A binder at this site had to cope with two kinds of chemistry: strands bearing aromatic and other hydrophobic side chains, and neighbouring loops crowded with aspartate and glutamate. The former offer surface to bury, while the latter are costly to pull out of water without a hydrogen bond or opposite charge in return. The target was a DUF551 domain-containing protein from Pseudomonas, and the starting design was an 89-residue minibinder. All structures and binding outcomes here were computed, and none was tested by experiment.

Target sequence: MSEWIKCSDRLPETPVNSDTTFIVAVYRSRTYKTYVFAAEWLNEKLLNTDDDEQPEEGTPFTGWYSLEPHDDFDEYWMPLIDSGSGDEVTHWQPMPSPPGTQP

Starting binder sequence: SSISIRVRLNKGKRVVINVQKNGRMVPLYARKEEEGDEIRLTFPKPQEDARNPDVMRAIVEALREMGYDVEMEEDEESVTLILRRRRSQ

In silico complex, binder last:
Amino acid sequence: MSEWIKCSDRLPETPVNSDTTFIVAVYRSRTYKTYVFAAEWLNEKLLNTDDDEQPEEGTPFTGWYSLEPHDDFDEYWMPLIDSGSGDEVTHWQPMPSPPGTQP
Amino acid sequence: SSISIRVRLNKGKRVVINVQKNGRMVPLYARKEEEGDEIRLTFPKPQEDARNPDVMRAIVEALREMGYDVEMEEDEESVTLILRRRRSQ
């Protein structure tokens, strides 16, 4: 079990052009509460690339995202925080180990 | 503050537009369908920027600068831009 890491202290160090799942703590200004759930950190992940067109011409995006299902998109990355909302990703930590590793 | 939009119409069925506003850049997804001389870009409304009229206007202006006549349709689920390339005679 890892301790919480403040986003103001440091952000995840992940490979370029990657998405990595972390546990995040998100403050919602509307409710004045902090919620804990899984989200993805994108590190210069190239979007708008098709494997069969121009795979190297995507635009890199960095930040906290949620991968959402969609019928038309293989990857549908929604920003975790709406602009101007007052919400904030305050902390993060690595995902816990899966269950079933007990003797 | 100002909105900066960069649009590129690749051959694939997906277009991801870079929307930069207030110092933040986020993706905006559209499905692209081509039929004859018509291109349709459909933006799902769960996306914040698909519901932003200033963003959509900036996209329309960028497409017109690229040489397209552009029409806009909207329903409860999406915004659709219908493009036809303007041709010299």
């Amino acid at each position: 079990m890892s301790e919480w890491i403040k986003c103001s202290d440091r952000l995840p160090e992940t490979p370029v052009n990657s998405d990595t799942t972390f546990i995040v703590a998100v403050y919602r200004s509307r409710t004045y509460k902090t919620y804990v759930f899984a989200a993805e950190w994108l590190n210069e992940k190239l979007l708008n690339t098709d494997d069969d067109e121009q795979p190297e011409e995507g635009t890199p995006f960095t930040g906290w995202y949620s991968l959402e299902p969609h019928d038309d998109f293989d990857e549908y990355w929604m920003p975790l925080i709406d602009s101007g909302s007052g919400d904030e990703v305050t902390h993060w930590q690595p995902m816990p180990s899966p269950p079933g590793t007990q003797p | 503050s100002s909105i900066s939009i960069r649009v590129r119409l690749n051959k694939g069925k997906r277009v991801v537009i870079n929307v930069q506003k207030n110092g933040r850049m986020v993706p905006l997804y559209a499905r692209k369908e081509e039929e004859g001389d018509e291109i349709r870009l459909t933006f799902p409304k769960p996306q914040e920027d698909a519901r932003n009229p200033d963003v959509m206007r900036a996209i329309v202006e960028a497409l017109r600068e690229m040489g397209y006549d552009v029409e806009m349709e909207e329903d409860e689920e999406s915004v659709t831009l219908i493009l036809r390339r303007r041709r010299s005679q």

In the starting model, the binder's first strand ran past target residues L47 to T49, T59 and F61. Its second strand, from R24 to R31, crossed the target's aromatic residues, and a loop carrying Q47 and E48 reached toward target Y76, D82 and S83. Each round applied binder mutations to the best design so far and was compared with it.

The first round introduced P27Y/Q47R/E48F, and the predicted change in binding was a large decrease. Binder P27 had nestled against target L47, F61 and Y65, Q47 had rested on target Y76, and E48 had hydrogen-bonded to target S83. The variant had no reliable placement. Tyrosine may have been too large for the proline's niche, but any of the mutations could have contributed.

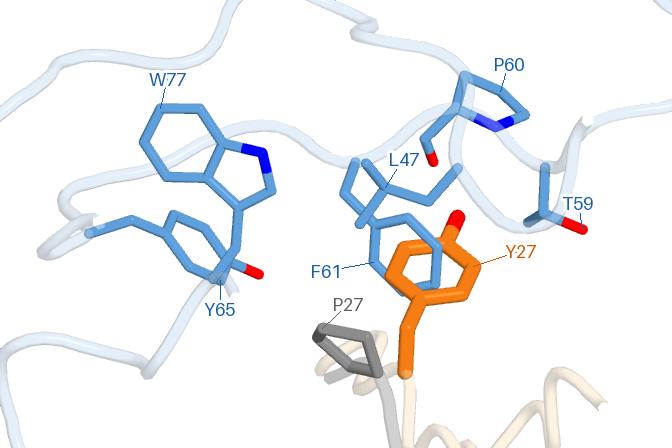
P27Y laid onto the earlier pose near target L47, F61 and Y65, with the old side chain gray, the new one orange and target residues blue. Throughout, dashed lines are the polar contacts of just the one model drawn; a bond that most other predictions lack is treated as absent in the text.

With N10K/R14K, predicted binding improved. Loop residue N10 had only grazed target N48, whereas K10 lay against target D50 and formed a salt bridge with E53. On the first strand, K14 gave up the arginine's hydrogen bond to the target T49 backbone, stayed on F73 and paired with D74. Binder R51 also gained a salt bridge to target D82. Better charge pairing plausibly helped, and both mutations were carried forward.

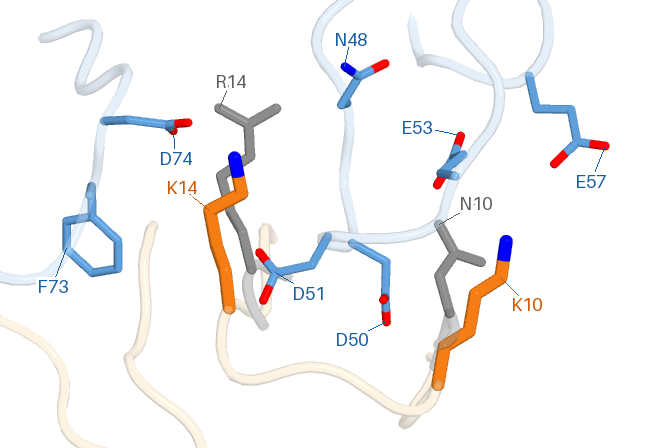
R14K and N10K near target D50, E53, F73 and D74.

According to the structural model, Y29N/E48S greatly decreased binding. Binder Y29 had lain against target F73, E75, Y76 and W77 and hydrogen-bonded to the W77 backbone, while E48 had engaged target S83. Neither shorter replacement could be placed with confidence. Asparagine probably could not cover the surface that the ring had, though E48S clouded the attribution.

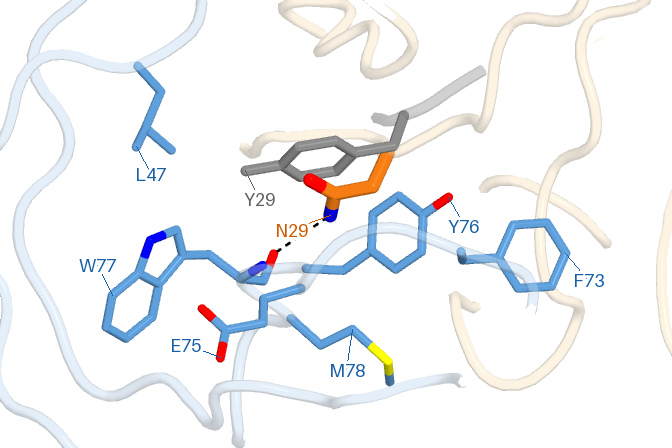
Y29N near target F73, E75, Y76 and W77.

After K21D/P44L, the predicted affinity was far lower. Binder K21, on the first strand, had only brushed target S83, and P44, on the third, had sat against target H70 and F73. No dependable complex emerged. An added carboxylate near an acidic target or a poorly fitting leucine might have been responsible.

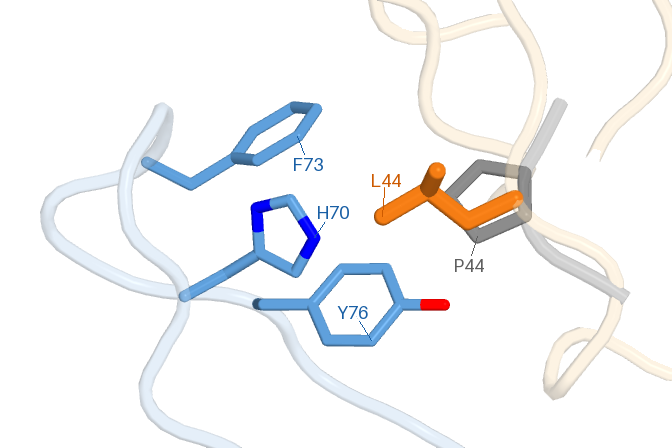
P44L beside target H70, F73 and Y76.

For K14G/P44A, the predicted change in binding was essentially none. Glycine lost the salt bridge to target D74 and most contact with F73, and alanine made no lasting contact where proline had met H70 and F73. Binder V16 picked up contact with target F73, perhaps compensating. Neither original side chain seemed indispensable, but the best design so far was retained.

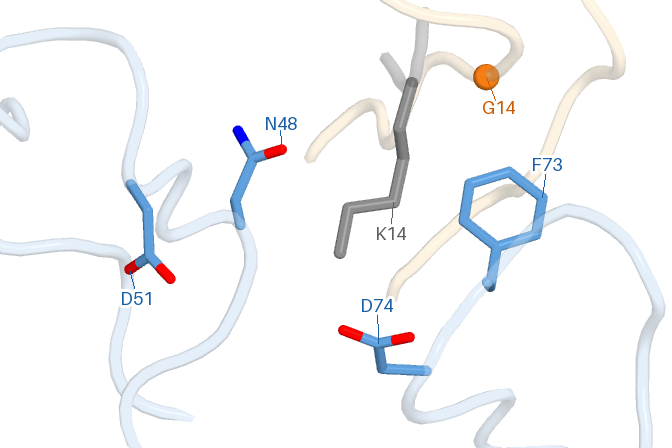
K14G near target F73 and D74.

Modelled binding with K10F/Y29T/P46E worsened sharply, leaving no trustworthy pose. The mutations removed binder K10's salt bridge to target E53, the Y29 ring from the aromatic patch, and a loop proline that had skimmed target Y76 and M78. Losing Y29 was a suspect shared with the third round, again not in isolation.

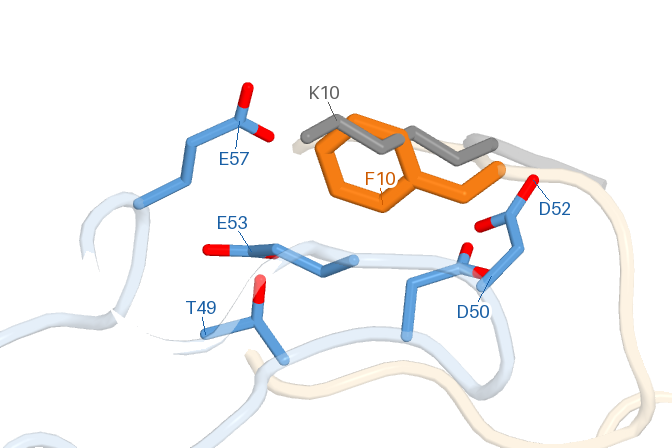
K10F laid onto the earlier pose near target D50 and E53.

In the structural model, K10G/R31K greatly increased binding. G10 gave up the salt bridge to target E53 and only grazed T49, D50 and D51. On the second strand, K31 kept the arginine's salt bridge to target D72 and added contact with F73. Meanwhile binder R8 gained a backbone hydrogen bond to target T49 and a salt bridge to D51, and binder K11 bonded backbone to backbone with target D50. Glycine's flexibility may have let the loop settle closer, although K31 could share the credit. This became the best design so far.

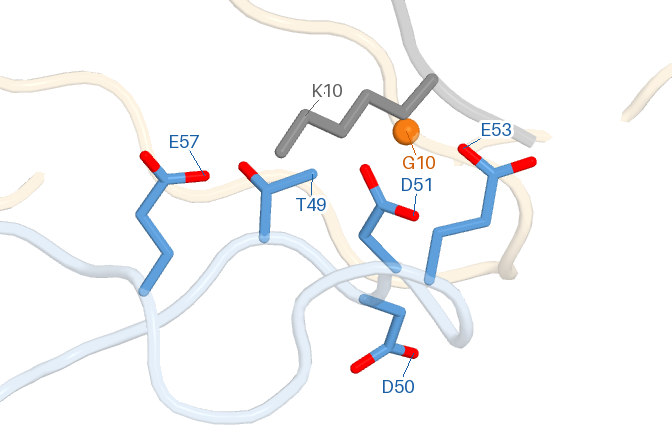
K10G beside target T49, D50, D51 and E53.

Following M25Q/A30Y, the computed affinity was lower. On the second strand, M25 had covered target T59 and F61; glutamine kept F61 and hydrogen-bonded to the P60 backbone but let go of T59. Y30, like alanine, hardly reached target F73. The new bonds from binder R8 and K11 also vanished, for reasons the local contacts did not reveal.

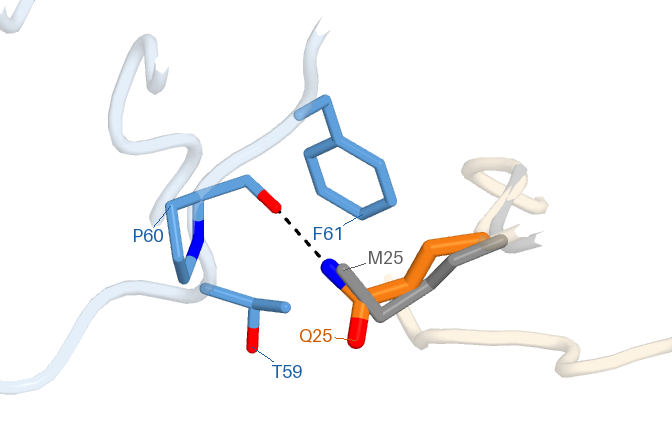
M25Q beside target T59, P60 and F61.

V15Y/V16N/M25F gave a large predicted decrease in binding. Y15 lost the valine's faint touch on target T49. N16 lay against T49 but lacked V16's backbone hydrogen bond to it and its contact with target N48. F25 met target T59 and F61 just as methionine had. With the binder's R8 and K11 bonds gone too, a disturbed first strand seemed the likelier cause.

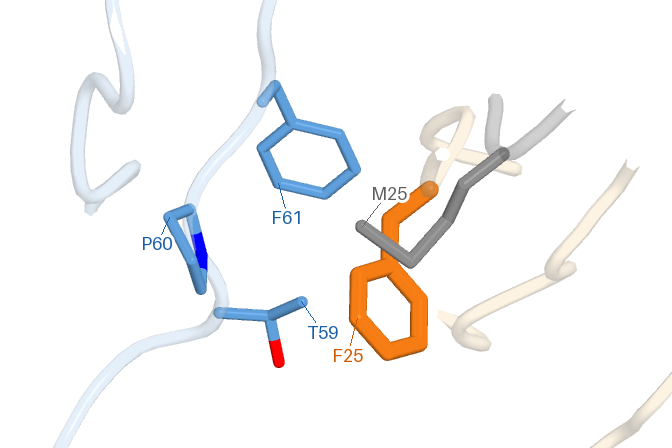
M25F beside target T59, P60 and F61.

Predicted binding with K14L/N18H held about level. Leucine kept a backbone-to-backbone hydrogen bond with target D50 and contact with D50 and F73, but gave up the salt bridges to D50 and D74. Further along the strand, H18 stayed on target T59 and F61 and added hydrogen bonds to T59 and the L47 backbone. Gains may have offset losses, or the charge at binder position 14 may have mattered little. Neither mutation was kept.

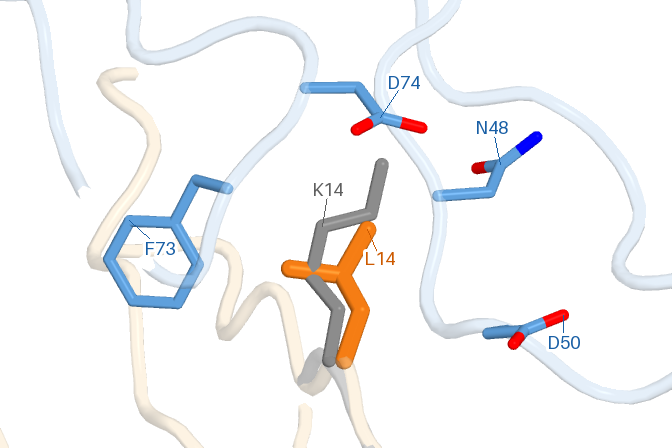
K14L near target D50, F73 and D74.

The structural model indicated that Y29M/A30F/E48R greatly decreased binding, and it found no convincing arrangement. Methionine lacked both the ring and the hydroxyl that binder Y29 had presented to the target around W77. A30 had scarcely met target F73. Arginine might have been expected to suit target D82 better than the like-charged E48, but any such benefit did not rescue the combination.

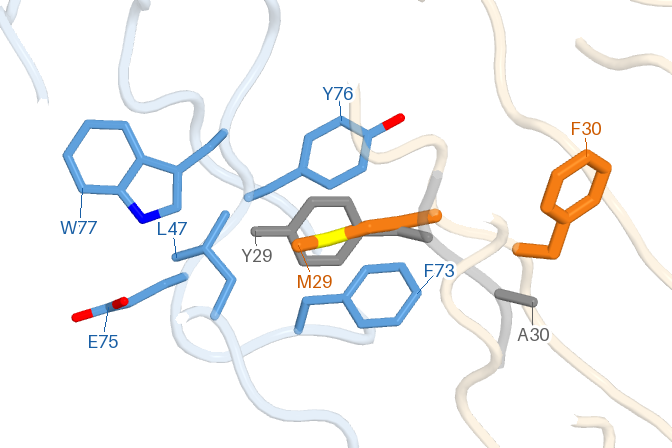
Y29M and A30F near target F73, Y76 and W77.

After K11F/K14R, the expected affinity was far lower, with no credible pose. Binder K11 had bonded to the target D50 backbone and paired with E53, and K14 had paired with target D50 and D74. Since arginine preserved the charge and had occupied position 14 at the start, suspicion fell more on the phenylalanine placed beside an acidic loop.

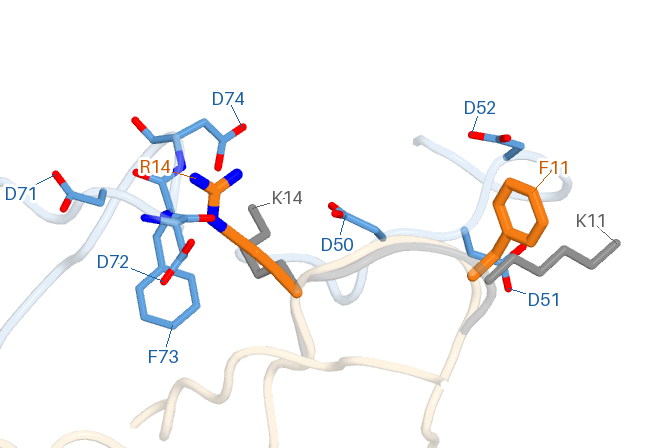
K14R and K11F laid onto the earlier pose near target D50, D51, F73 and D74.

The computed effect of V16A/P46S on binding was a large decrease. The binder shifted: A16 touched target L47, N48 and F61, and its backbone hydrogen bond moved from T49 to T59. S46 bonded to target H70 instead of resting on M78 as proline had. The binder's R8 and K11 bonds to target T49 through D51 were lost. Valine, which favors strands, may have helped hold the alignment.

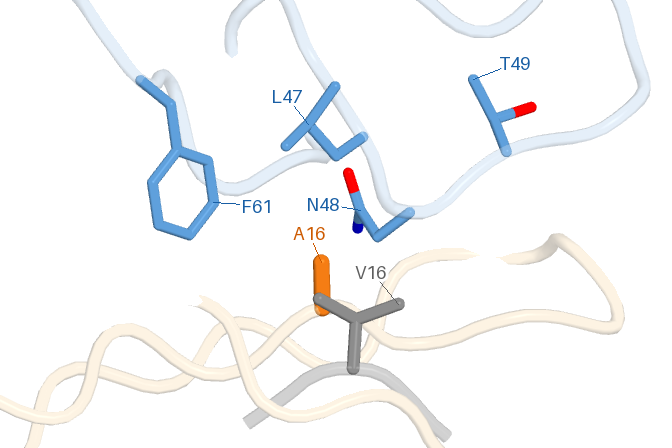
V16A near target L47, N48, T49 and F61.

With R24E/M25I/A30V, predicted binding worsened greatly. Binder R24 had hydrogen-bonded to the target I81 backbone, while glutamate made no steady contact. I25 kept target F61 but lost T59, and V30 remained marginal at F73. The binder's R8 and K11 bonds disappeared again. Replacing a hydrogen-bond donor with an acid near target D82 was one plausible cost.

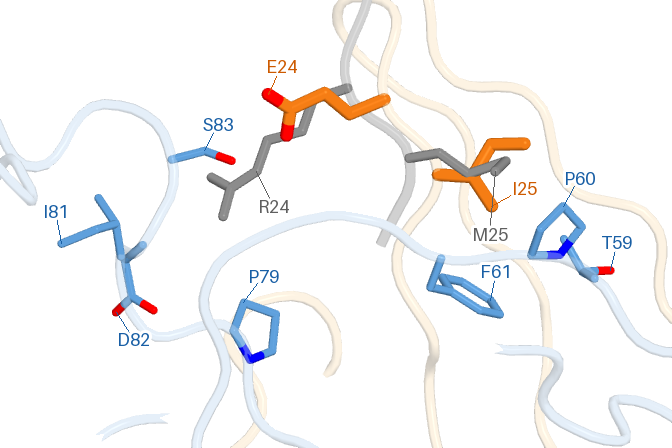
M25I and R24E near target T59, F61, I81 and D82.

According to the model, L9V/K14Y/P27T greatly decreased binding, and the complex could not be placed reliably. Binder L9 had just brushed target T49, K14 had engaged D50, F73 and D74, and P27 had filled the niche at L47, F61 and Y65. Polar threonine may have suited that niche poorly, although a ring at position 14 could also have interfered.

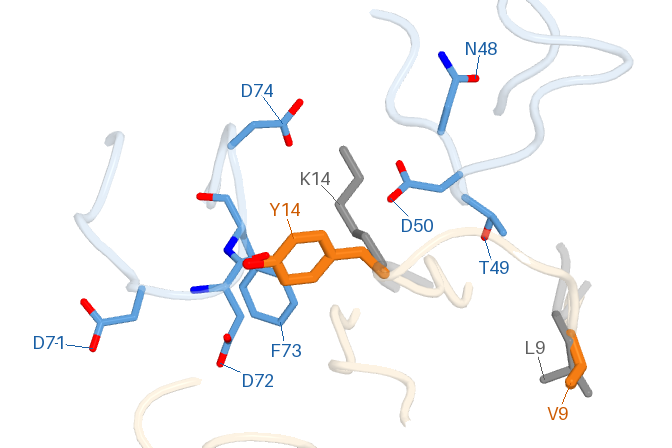
K14Y and L9V laid onto the earlier pose near target T49, D50, F73 and D74.

After K14F/Y29L, the modelled affinity was far lower, again without a settled pose. Phenylalanine could not replace K14's salt bridges, nor leucine Y29's hydrogen bond to the target W77 backbone. Because glycine and leucine had been tolerated at binder position 14, losing tyrosine was the stronger suspect, though the bulk of F14 was not excluded.

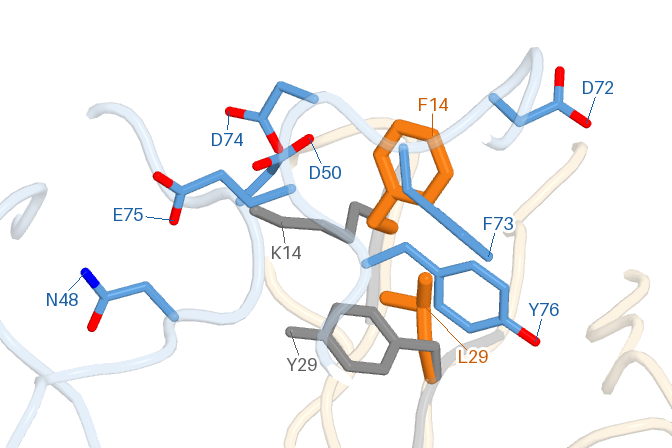
K14F and Y29L laid onto the earlier pose near target D50, F73, D74 and Y76.

For M25R/P44Y/P46E, the predicted change in binding was an increase. R25 left target T59 but kept F61, lay along P60, bonded to its backbone and formed a salt bridge with target E44. Y44 retained target H70 and F73, losing Y76 but adding a hydrogen bond to D72. E46 kept target M78 while resting on and bonding to Y76. Each thus appeared to add a polar partner while preserving some packing, though none was tested alone. The earlier R8 and K11 bonds gave way to a binder R8 backbone bond with target D50 and a binder R6 salt bridge with target E53, so they were evidently replaceable. All three mutations were carried forward.

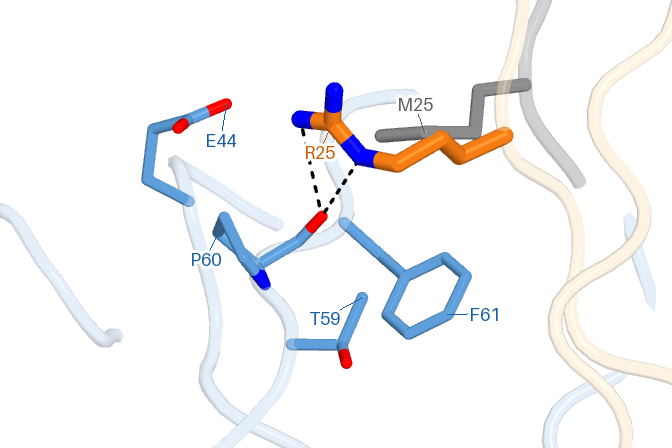
M25R beside target E44, T59, P60 and F61.

Predicted binding with E48V/R51Y worsened. Valine relieved the charge repulsion with target D82 and still touched it, but lost the hydrogen bonds to S83. Y51 made no stable contact where arginine had paired with D82. The binder's new R6 and R8 bonds also went. The original pair's polar bonds apparently outweighed the repulsion.

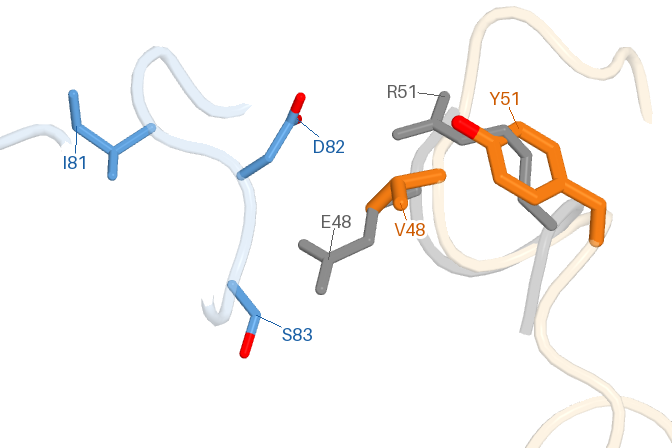
E48V and R51Y near target I81, D82 and S83.

The best design overall came from the M25R/P44Y/P46E round and also carried N10G, R14K and R31K. Its modelled interface was confident, and its predicted binding was far better than that of the start.

Final binder sequence: SSISIRVRLGKGKKVVINVQKNGRRVPLYAKKEEEGDEIRLTFYKEQEDARNPDVMRAIVEALREMGYDVEMEEDEESVTLILRRRRSQ

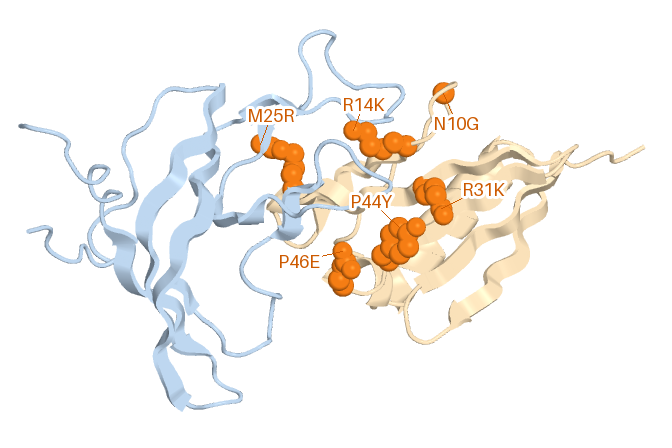
The final complex, with the target pale blue, the binder pale orange and side chains that differ from the start as orange spheres.

Overall, the predictions favored an interface centred on the binder's second strand: compact P27 against target L47, F61 and Y65, and Y29 across the F73 to W77 stretch, bonded to the W77 backbone. Every variant that replaced either lost its pose, although always alongside other mutations. They also favored V16 on the first strand and glycine at binder position 10, with backbone bonds to target D50 nearby. Binder position 14 accepted lysine, leucine or glycine.

Around that centre, the predictions favored long basic side chains meeting specific acids: binder R6 with target E53, R25 with E44, K31 with D72 and R51 with D82. Hydrogen-bonding residues suited the edges, with binder R24 retained, Y44 at target D72, E46 at Y76 and E48 at S83. The changes to avoid, each seen only in combination, were aromatic rings at binder positions 10, 11, 14 and 15, acids at 21 and 24, and hydrophobic replacements that gave up the polar bonds at 48 and 51.